# What does the Y35 helix of a TRAPP subunit 2-like protein want from a minibinder?

The most distinctive feature of this site is a tyrosine, exposed on a target helix, with greasy side chains on one side and a cluster of acids on the other. The target is trafficking protein particle complex subunit 2-like protein from Ascaridoidea, a relative of subunits of the complexes that help direct vesicle traffic in cells. The binder is a 64-residue minibinder that presents two helices to it.

Target sequence: MAICIALIGRDSSPLFVSVYERELHREFDIHMFLYCSLDIVDEKVDGANRSQELYLGPLIADQKFKSFGYVTNTNVKMVLIAEVGNSTLKDQDVRLIFKRLHNAYYSALSNPFYVPGQVMKSRFLEEVAQEVFVR

Starting binder sequence: NKTRAEKFSEFYIDQVFEREGRGLSPEDEAEVRREFMERLAEMEEYMRDERRRRSGRRSGRRRN

Here is the predicted structure of the unmutated complex.
């Protein structure tokens, strides 16, 4: 089950980070895991053999959490974190979640009052997060 | 210019503040920021040393 989703801008600024409400007692550790996951995103993006695919697959895992990565052509990074042992997420499920996040990100960018690079307060992104955490 | 760690700690504090529905005192905010920054610095040092070990081990073994 997914417990966190995050969007990180090109300058490494967090744009959107949502932690499942039932997991808020672990949010400090979840943020630390997210931070470490971004190093692996950067390694995969900078790799000489990098695929054209936006989905990066699994990033890191420890005894509690595992993360999956996705990066847009404009270098916006997306991370999904799931709990180890209770996860029913298959690779195909994660790919679909990232596609929905990508679409929601573009919808949020369409807001004429949004200033690019700032924190995204978007119903589109919150709706994806709520649906992902429920299932 | 803020570092990545500073950007993450500010984001984390803002989320906690927004969720609590009341402001943290300046002292409490500084404490949370300090703890977050210390933990991130430890993680960055660990990750940097892990990279150096991989590079150094590869180079050193070839010389032996």

That tyrosine is Y35 of the target. Around it lie F28, H31, M32 and L34, with D39, D42 and E43 further along. P14, F16 and V17 form a neighbouring nonpolar patch. In the starting design, binder helix 1 set F8, F11 and Y12 against the greasy parts and R4 near the acids, while helix 2 covered M32 and C36. Every structure here, and every verdict of better, worse or unchanged, was computed; nothing was measured.

Each mutant below was compared with the best design so far, which at first was the starting design. Try guessing each result from the contacts.

## F8E + V16N + R19I

All three substitutions were in helix 1. Binder F8 sat against target I8, P14, L34, Y35 and L38. V16 was only marginally in contact, near E27. R19 lay against L24 and formed a salt bridge with E27.

This mutant was expected to reduce affinity by a wide margin, so the starting design stayed in place. The model gave no trustworthy placement for the new side chains, so their contacts are unknown. A likely reason is that an aromatic ring and a positive charge, both in use, were removed together, but the trio can't be separated.

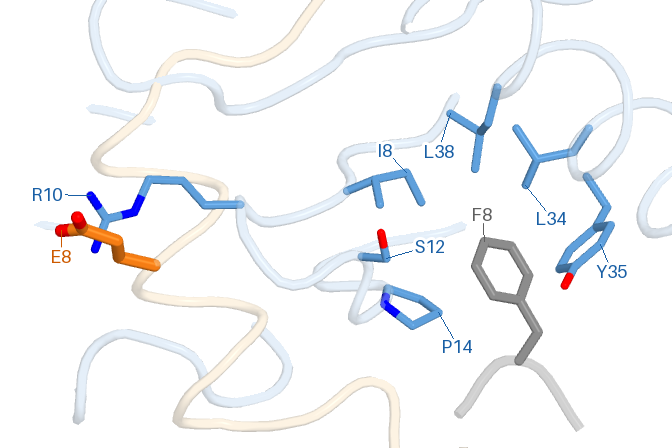
Close-up of F8E laid onto the earlier design's pose, with the old side chain in gray, the new one in orange and target residues including I8, P14, L34 and Y35 in blue. These views use one predicted model apiece and draw its polar contacts as dashes; the text goes by what most predictions agree on, which may be fewer bonds.

## N1Q + F11Y + M47H

N1, in the loop before helix 1, had no steady contact with the target. F11 in helix 1 lay against P14, F16, V17 and V119. M47 in helix 2 rested on D39.

By the score, this mutant was neither superior nor inferior, and it was not carried forward. Y11 kept all of F11's contacts and its side chain added a hydrogen bond to the backbone of V17. H47 moved to C36, and Q1 touched nothing steadily. Tyrosine is probably tolerated because it is still a large aromatic.

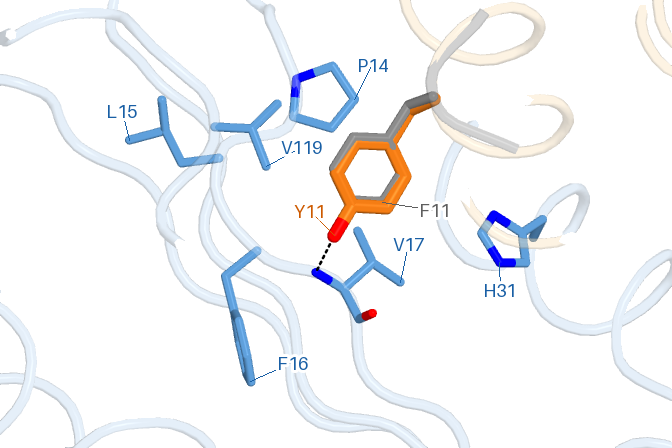
Close-up of F11Y with target residues P14, L15, F16, V17, H31 and V119.

## Y12E

Binder Y12, in helix 1, packed against E27, F28 and H31 of the target. This substitution was tested alone.

It was predicted to diminish binding clearly, and the starting design remained the best design so far. No reliable position emerged for the glutamate. The likely problem is charge: a negative side chain replaced an aromatic one beside F28 and the acidic E27.

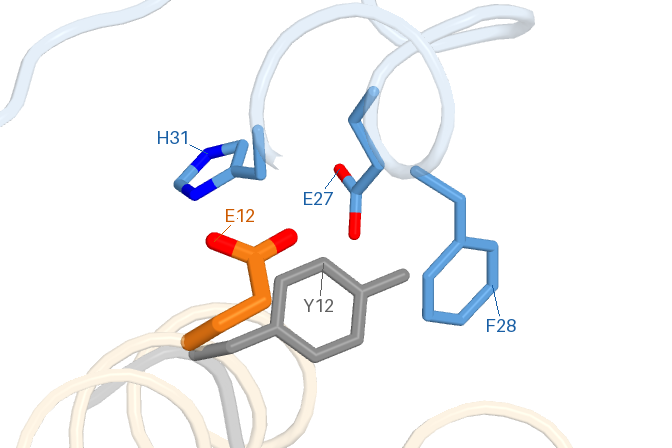
Close-up of Y12E with target residues E27, F28 and H31.

## A5W

A5 is a small helix 1 residue whose backbone hydrogen-bonded to target Y35. Tryptophan is the largest replacement available.

Predicted affinity came out about level, so the substitution was dropped. W5 packed on M32 and Y35, but A5's backbone hydrogen bond was no longer seen. Helix 2 also shifted its contacts: F36 lost F28, H31 and M32, while L40 and M43 gained F28 and M47 gained M32. The new aromatic surface probably just paid for what was lost.

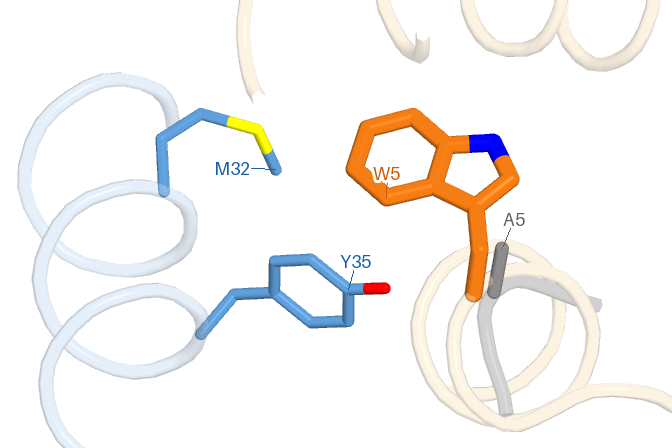
Close-up of A5W with target residues M32 and Y35.

## E18M

E18, in helix 1, formed a salt bridge with K121 in a target loop. Methionine is similar in length but carries no charge.

The score barely distinguished this mutant from the best design so far, which stayed as it was. M18 had no steady contact, and M47 picked up C36. The salt bridge was evidently worth little in the model, perhaps because a single charge pair adds little to a largely nonpolar interface.

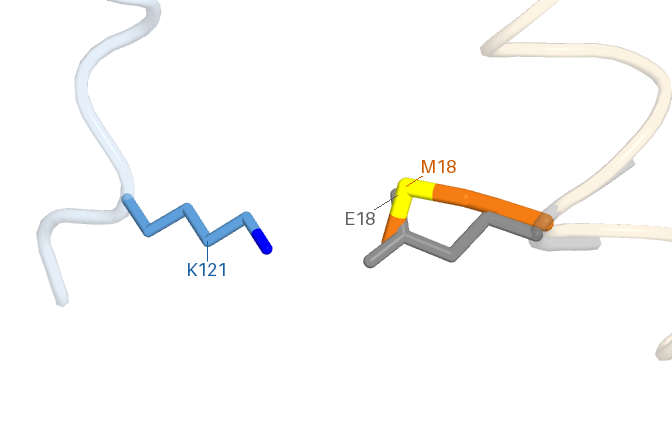
Close-up of E18M with target residue K121.

## Q15E

The side chain of Q15, in helix 1, hydrogen-bonded to the backbone of V17.

No real change in affinity was expected, and the glutamine was kept. E15 made only slight contact with V17, and F11 lost its contact with F16. M43 gained M32 and M47 gained C36, which may have offset the lost polar contact.

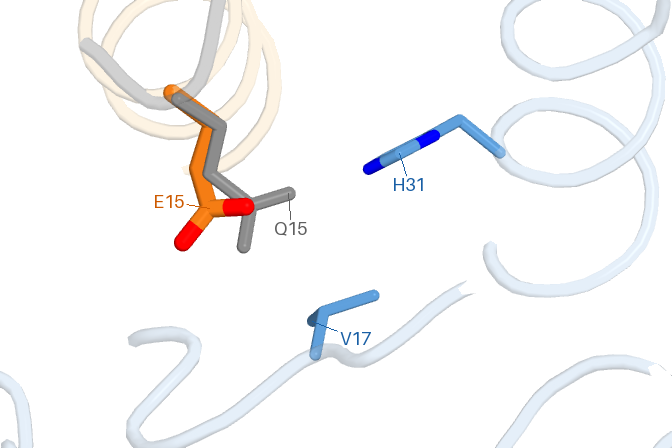
Close-up of Q15E with target residues V17 and H31.

## R54L

R54, near the end of helix 2, only grazed target E43. Leucine removed its positive charge.

This mutant was again predicted to bind about as well as the best design so far, and it was not adopted. L54 had no steady contact, while M47 gained C36. With so little contact at the outset, there was probably little to lose.

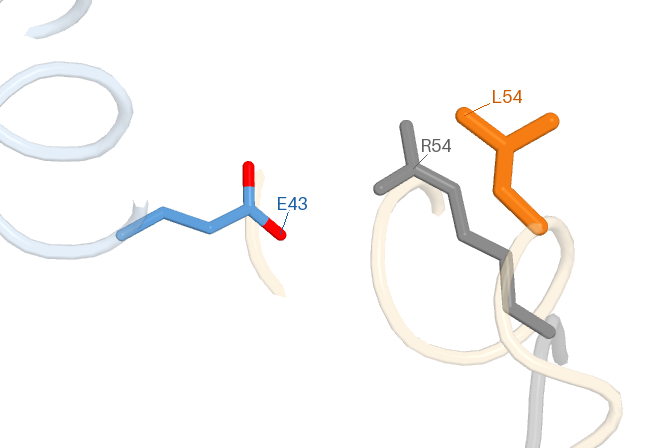
Close-up of R54L with target residue E43.

## E50F

E50, in helix 2, had no steady contact with the target. Phenylalanine replaced its charge with a large nonpolar ring.

This single substitution was predicted to boost binding by a large margin, and it became the best design so far. F50 packed on I60, in a target strand. Nearby, M43 gained M32, and M47 gained C36 and I40. The likely reason is that a nonpolar ring suits I60 far better than a charged side chain that was touching nothing.

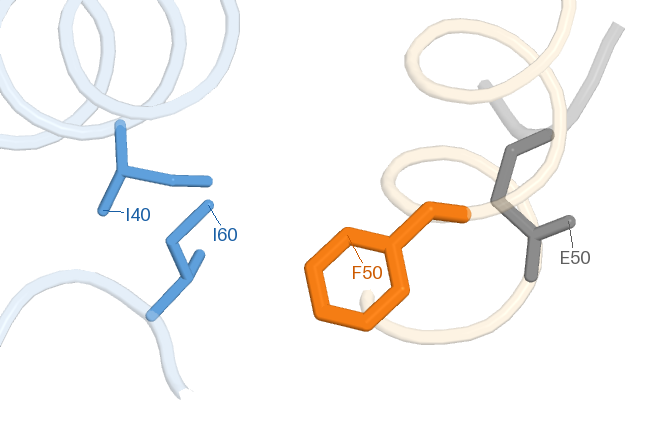
Close-up of E50F with target residues I40 and I60.

## R4T + R19N + E44Q

These substitutions were made on the E50F design. R4, in helix 1, packed on S12 and Y35, hydrogen-bonded to the backbone of Y35 and formed salt bridges with D39 and D42. R19 packed on L24 and paired with E27. E44, in helix 2, packed on Y35 and hydrogen-bonded to it.

The mutant was far inferior by the score, and the E50F design was kept. None of the three new side chains could be placed with confidence. Losing two arginines that faced target acids is a reasonable explanation, though E44Q may have contributed too.

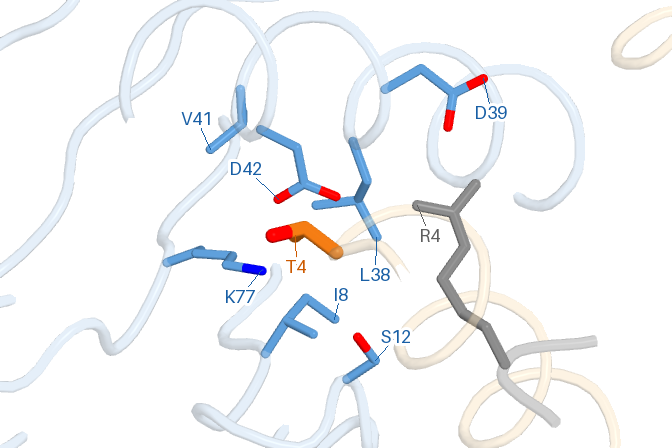
Close-up of R4T laid onto the earlier design's pose, with target residues including S12, D39 and D42.

## F11Y + E44M + R54Q

F11 still packed on P14, F16, V17 and V119, and E44 still packed on and hydrogen-bonded to Y35. R54 now formed a salt bridge with E43, which it had only grazed in the starting design.

Affinity was expected to drop sharply, so nothing was carried forward. Y11 kept the contacts of F11 and gained the hydrogen bond to V17's backbone. M44 still packed on Y35 but without the hydrogen bond, and Q54 had no steady contact. The loss of polar and charged contacts in helix 2 may be to blame, but the group doesn't show which one mattered.

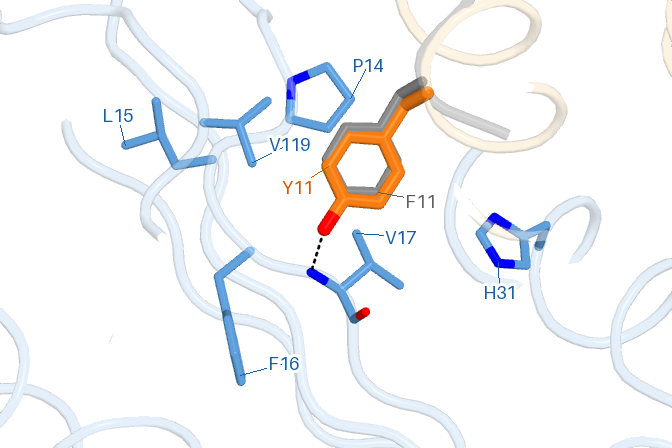
Close-up of F11Y with target residues P14, L15, F16, V17, H31 and V119.

## E42Q

E42, in helix 2, had no steady contact with the target. The substitution removed its charge and changed little in size.

It was predicted to diminish binding severely, leaving the E50F design in place. Q42 touched nothing steadily either, and R51 even gained a salt bridge with D39. The contacts don't explain this result.

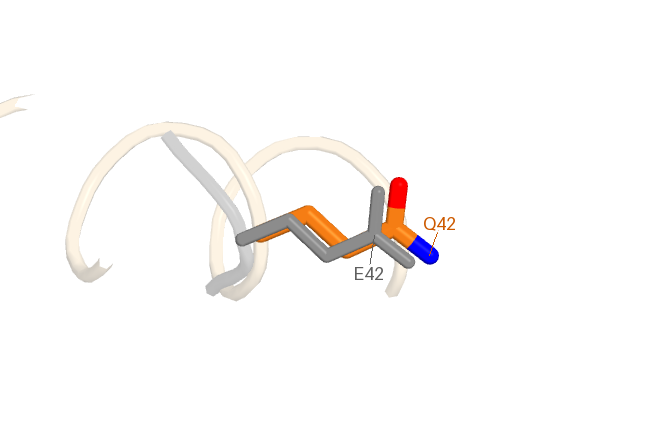
Close-up of E42Q, with no target residue close enough to be drawn.

## F11Y

This time the F11 substitution was made alone on the E50F design. The phenylalanine packed on P14, F16, V17 and V119.

The mutant and the best design so far were rated about equal, and F11 stayed. Y11 held the same four contacts and added the hydrogen bond to V17's backbone. Keeping the aromatic ring seems to be what counts, with the extra polar contact adding little.

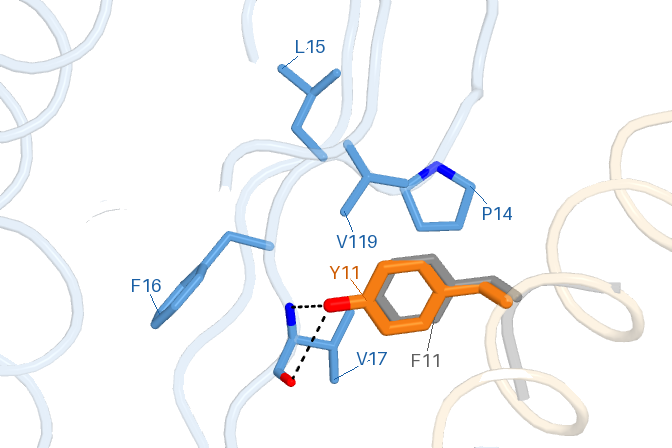
Close-up of F11Y with target residues P14, L15, F16, V17 and V119.

## E18T

E18 formed its salt bridge with K121 here too. Threonine is shorter and uncharged.

Affinity was expected to hold roughly steady, and the substitution was not kept. T18 had no steady contact. As with methionine, the model seemed to put little value on this charge pair.

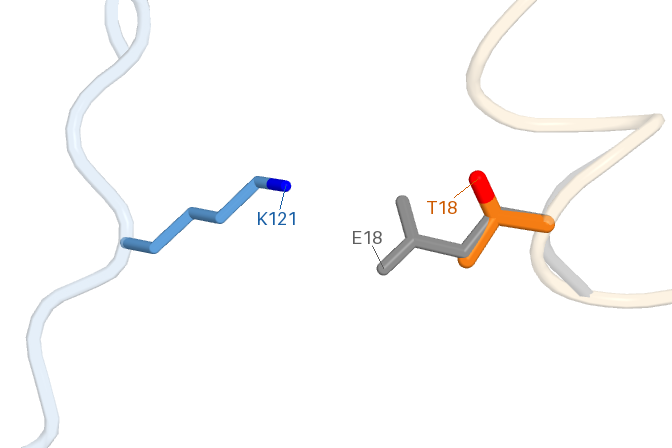
Close-up of E18T with target residue K121.

## A5M + A30E + E35L

A5 made its backbone hydrogen bond to Y35. A30, in helix 2, had no steady contact, and E35, also in helix 2, packed on F28.

This combination was predicted to weaken binding greatly, and the E50F design survived. M5 packed on Y35, but A5's backbone hydrogen bond was gone. Neither E30 nor L35 made steady contact. F36 lost H31 and M32, and R39 lost M32. The reduced packing by helix 2 is a plausible cause, but no one substitution can be blamed.

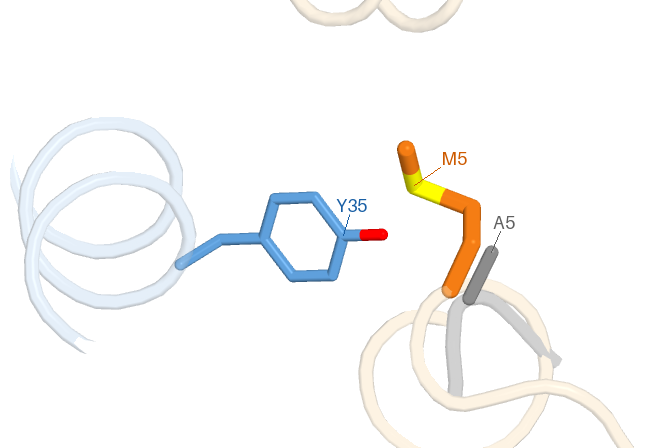
Close-up of A5M with target residue Y35.

## R39I + E42Q + M47H

All three sites were in helix 2 of the E50F design. R39 packed on F28 and M32 and formed a salt bridge with D29. E42 had no steady contact. M47 packed on C36, D39 and I40.

The trio was superior by the score, a clear gain, and became the best design so far. I39 kept F28, and Q42 now packed on F28 as well. H47 packed on Y35 and D39 and hydrogen-bonded to D39. F36 lost its contacts with F28, H31 and M32. A polar histidine suits an acid better than methionine does, which may have helped. E42Q had looked very poor alone, so its effect appears to depend on its surroundings.

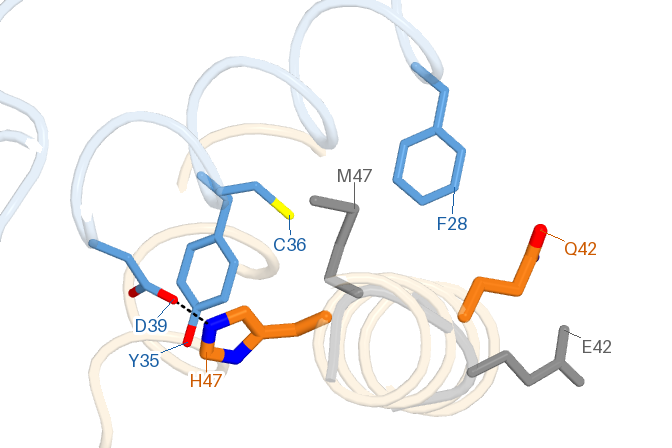
Close-up of M47H and E42Q, the old binder laid onto the new pose, with target residues F28, Y35, C36 and D39.

## F11Y + E35L + I39R

On the new best design, F11 packed on P14, V17, H31 and V119. E35 had no steady contact, and I39 packed on F28. I39R restored the original arginine.

A large loss of affinity was expected, and the substitutions were rejected. Y11 gained F16 and the hydrogen bond to V17's backbone but lost H31. L35 touched nothing steadily, and R39 still packed on F28. The contacts alone don't account for so large a drop, though a charged side chain may suit F28 less well than isoleucine.

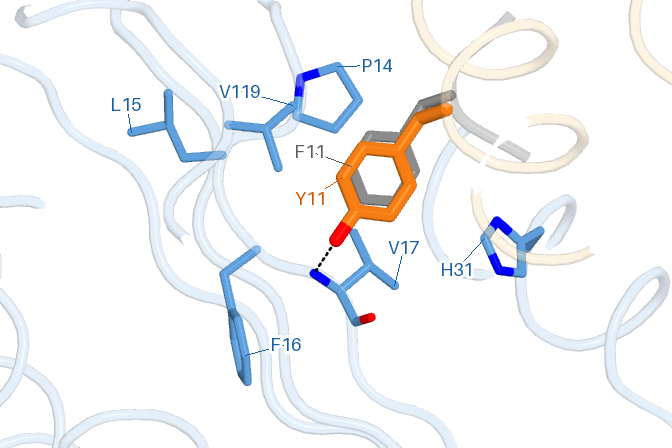
Close-up of F11Y with target residues P14, L15, F16, V17, H31 and V119.

## F8M + I39R + H47M

F8 packed on I8, P14, L34, Y35 and L38. I39 packed on F28, and H47 packed on Y35 and D39 while hydrogen-bonding to D39. Two of these substitutions restored original residues.

Binding was again predicted to be much weaker, so the best design so far stood. M8 kept L34, Y35 and L38 but lost I8 and P14. R39 regained M32 and its salt bridge with D29, and M47 packed on C36 and I40. The loss of F8's aromatic ring is one likely factor, not separable from the other two.

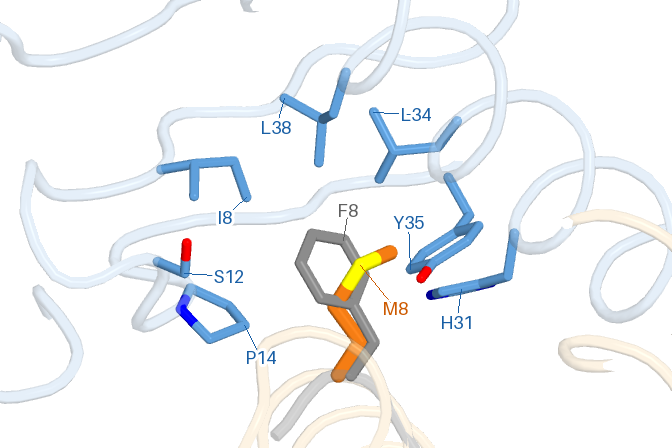
Close-up of F8M with target residues including I8, P14, L34, Y35 and L38.

## The overall best design

The best design overall was the starting sequence with E50F + R39I + E42Q + M47H. It was predicted to be far superior to the start, with a confidently modelled interface.

Final binder sequence: NKTRAEKFSEFYIDQVFEREGRGLSPEDEAEVRREFMEILAQMEEYHRDFRRRRSGRRSGRRRN

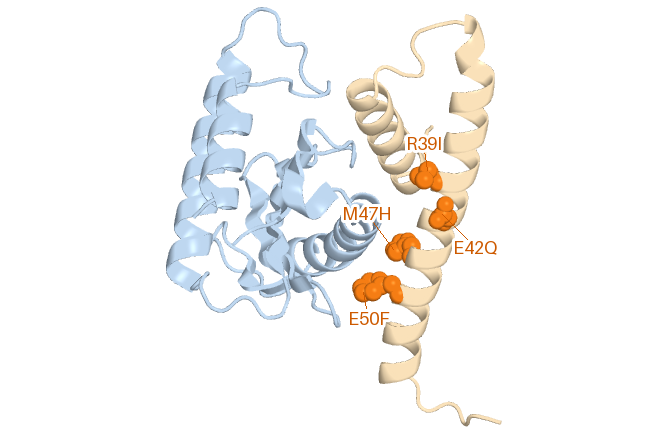
The whole final complex, with the target in pale blue, the binder in pale orange and the side chains that differ from the start as orange spheres.

## What this target wants from a binder

The predictions favor large nonpolar or aromatic side chains over the greasy surface. Position 12 has the clearest case in helix 1: tyrosine fits beside F28 and H31, and glutamate alone did clear harm. At position 11 either phenylalanine or tyrosine serves against P14 and V17. Phenylalanine looks best at position 8, though both replacements there were tested in groups. In helix 2, phenylalanine at position 50 is the best-supported gain, since it was tested alone.

Near the acids, the predictions favor keeping R4 by D39 and D42, and R19 by E27. Every mutant that changed either one did much worse, but always with other substitutions. Histidine at position 47 and isoleucine at 39 belong to the winning combination, and neither was isolated there. Glutamate at 44 and at 35 is also safer kept, with the same doubt.

Some positions seem forgiving. Position 5 accepted tryptophan, 15 accepted glutamate, and 18 accepted methionine or threonine, each with little predicted change. R54 could be replaced by leucine in the starting design, where it hardly touched E43; its value once paired with E43 is unresolved.

What to avoid is a negative charge facing F28 and E27, and, more tentatively, the loss of the ring at position 8. Position 42 adds a caution: glutamine looked harmful alone yet was part of the best design, so a substitution is best judged in the background where it will be used.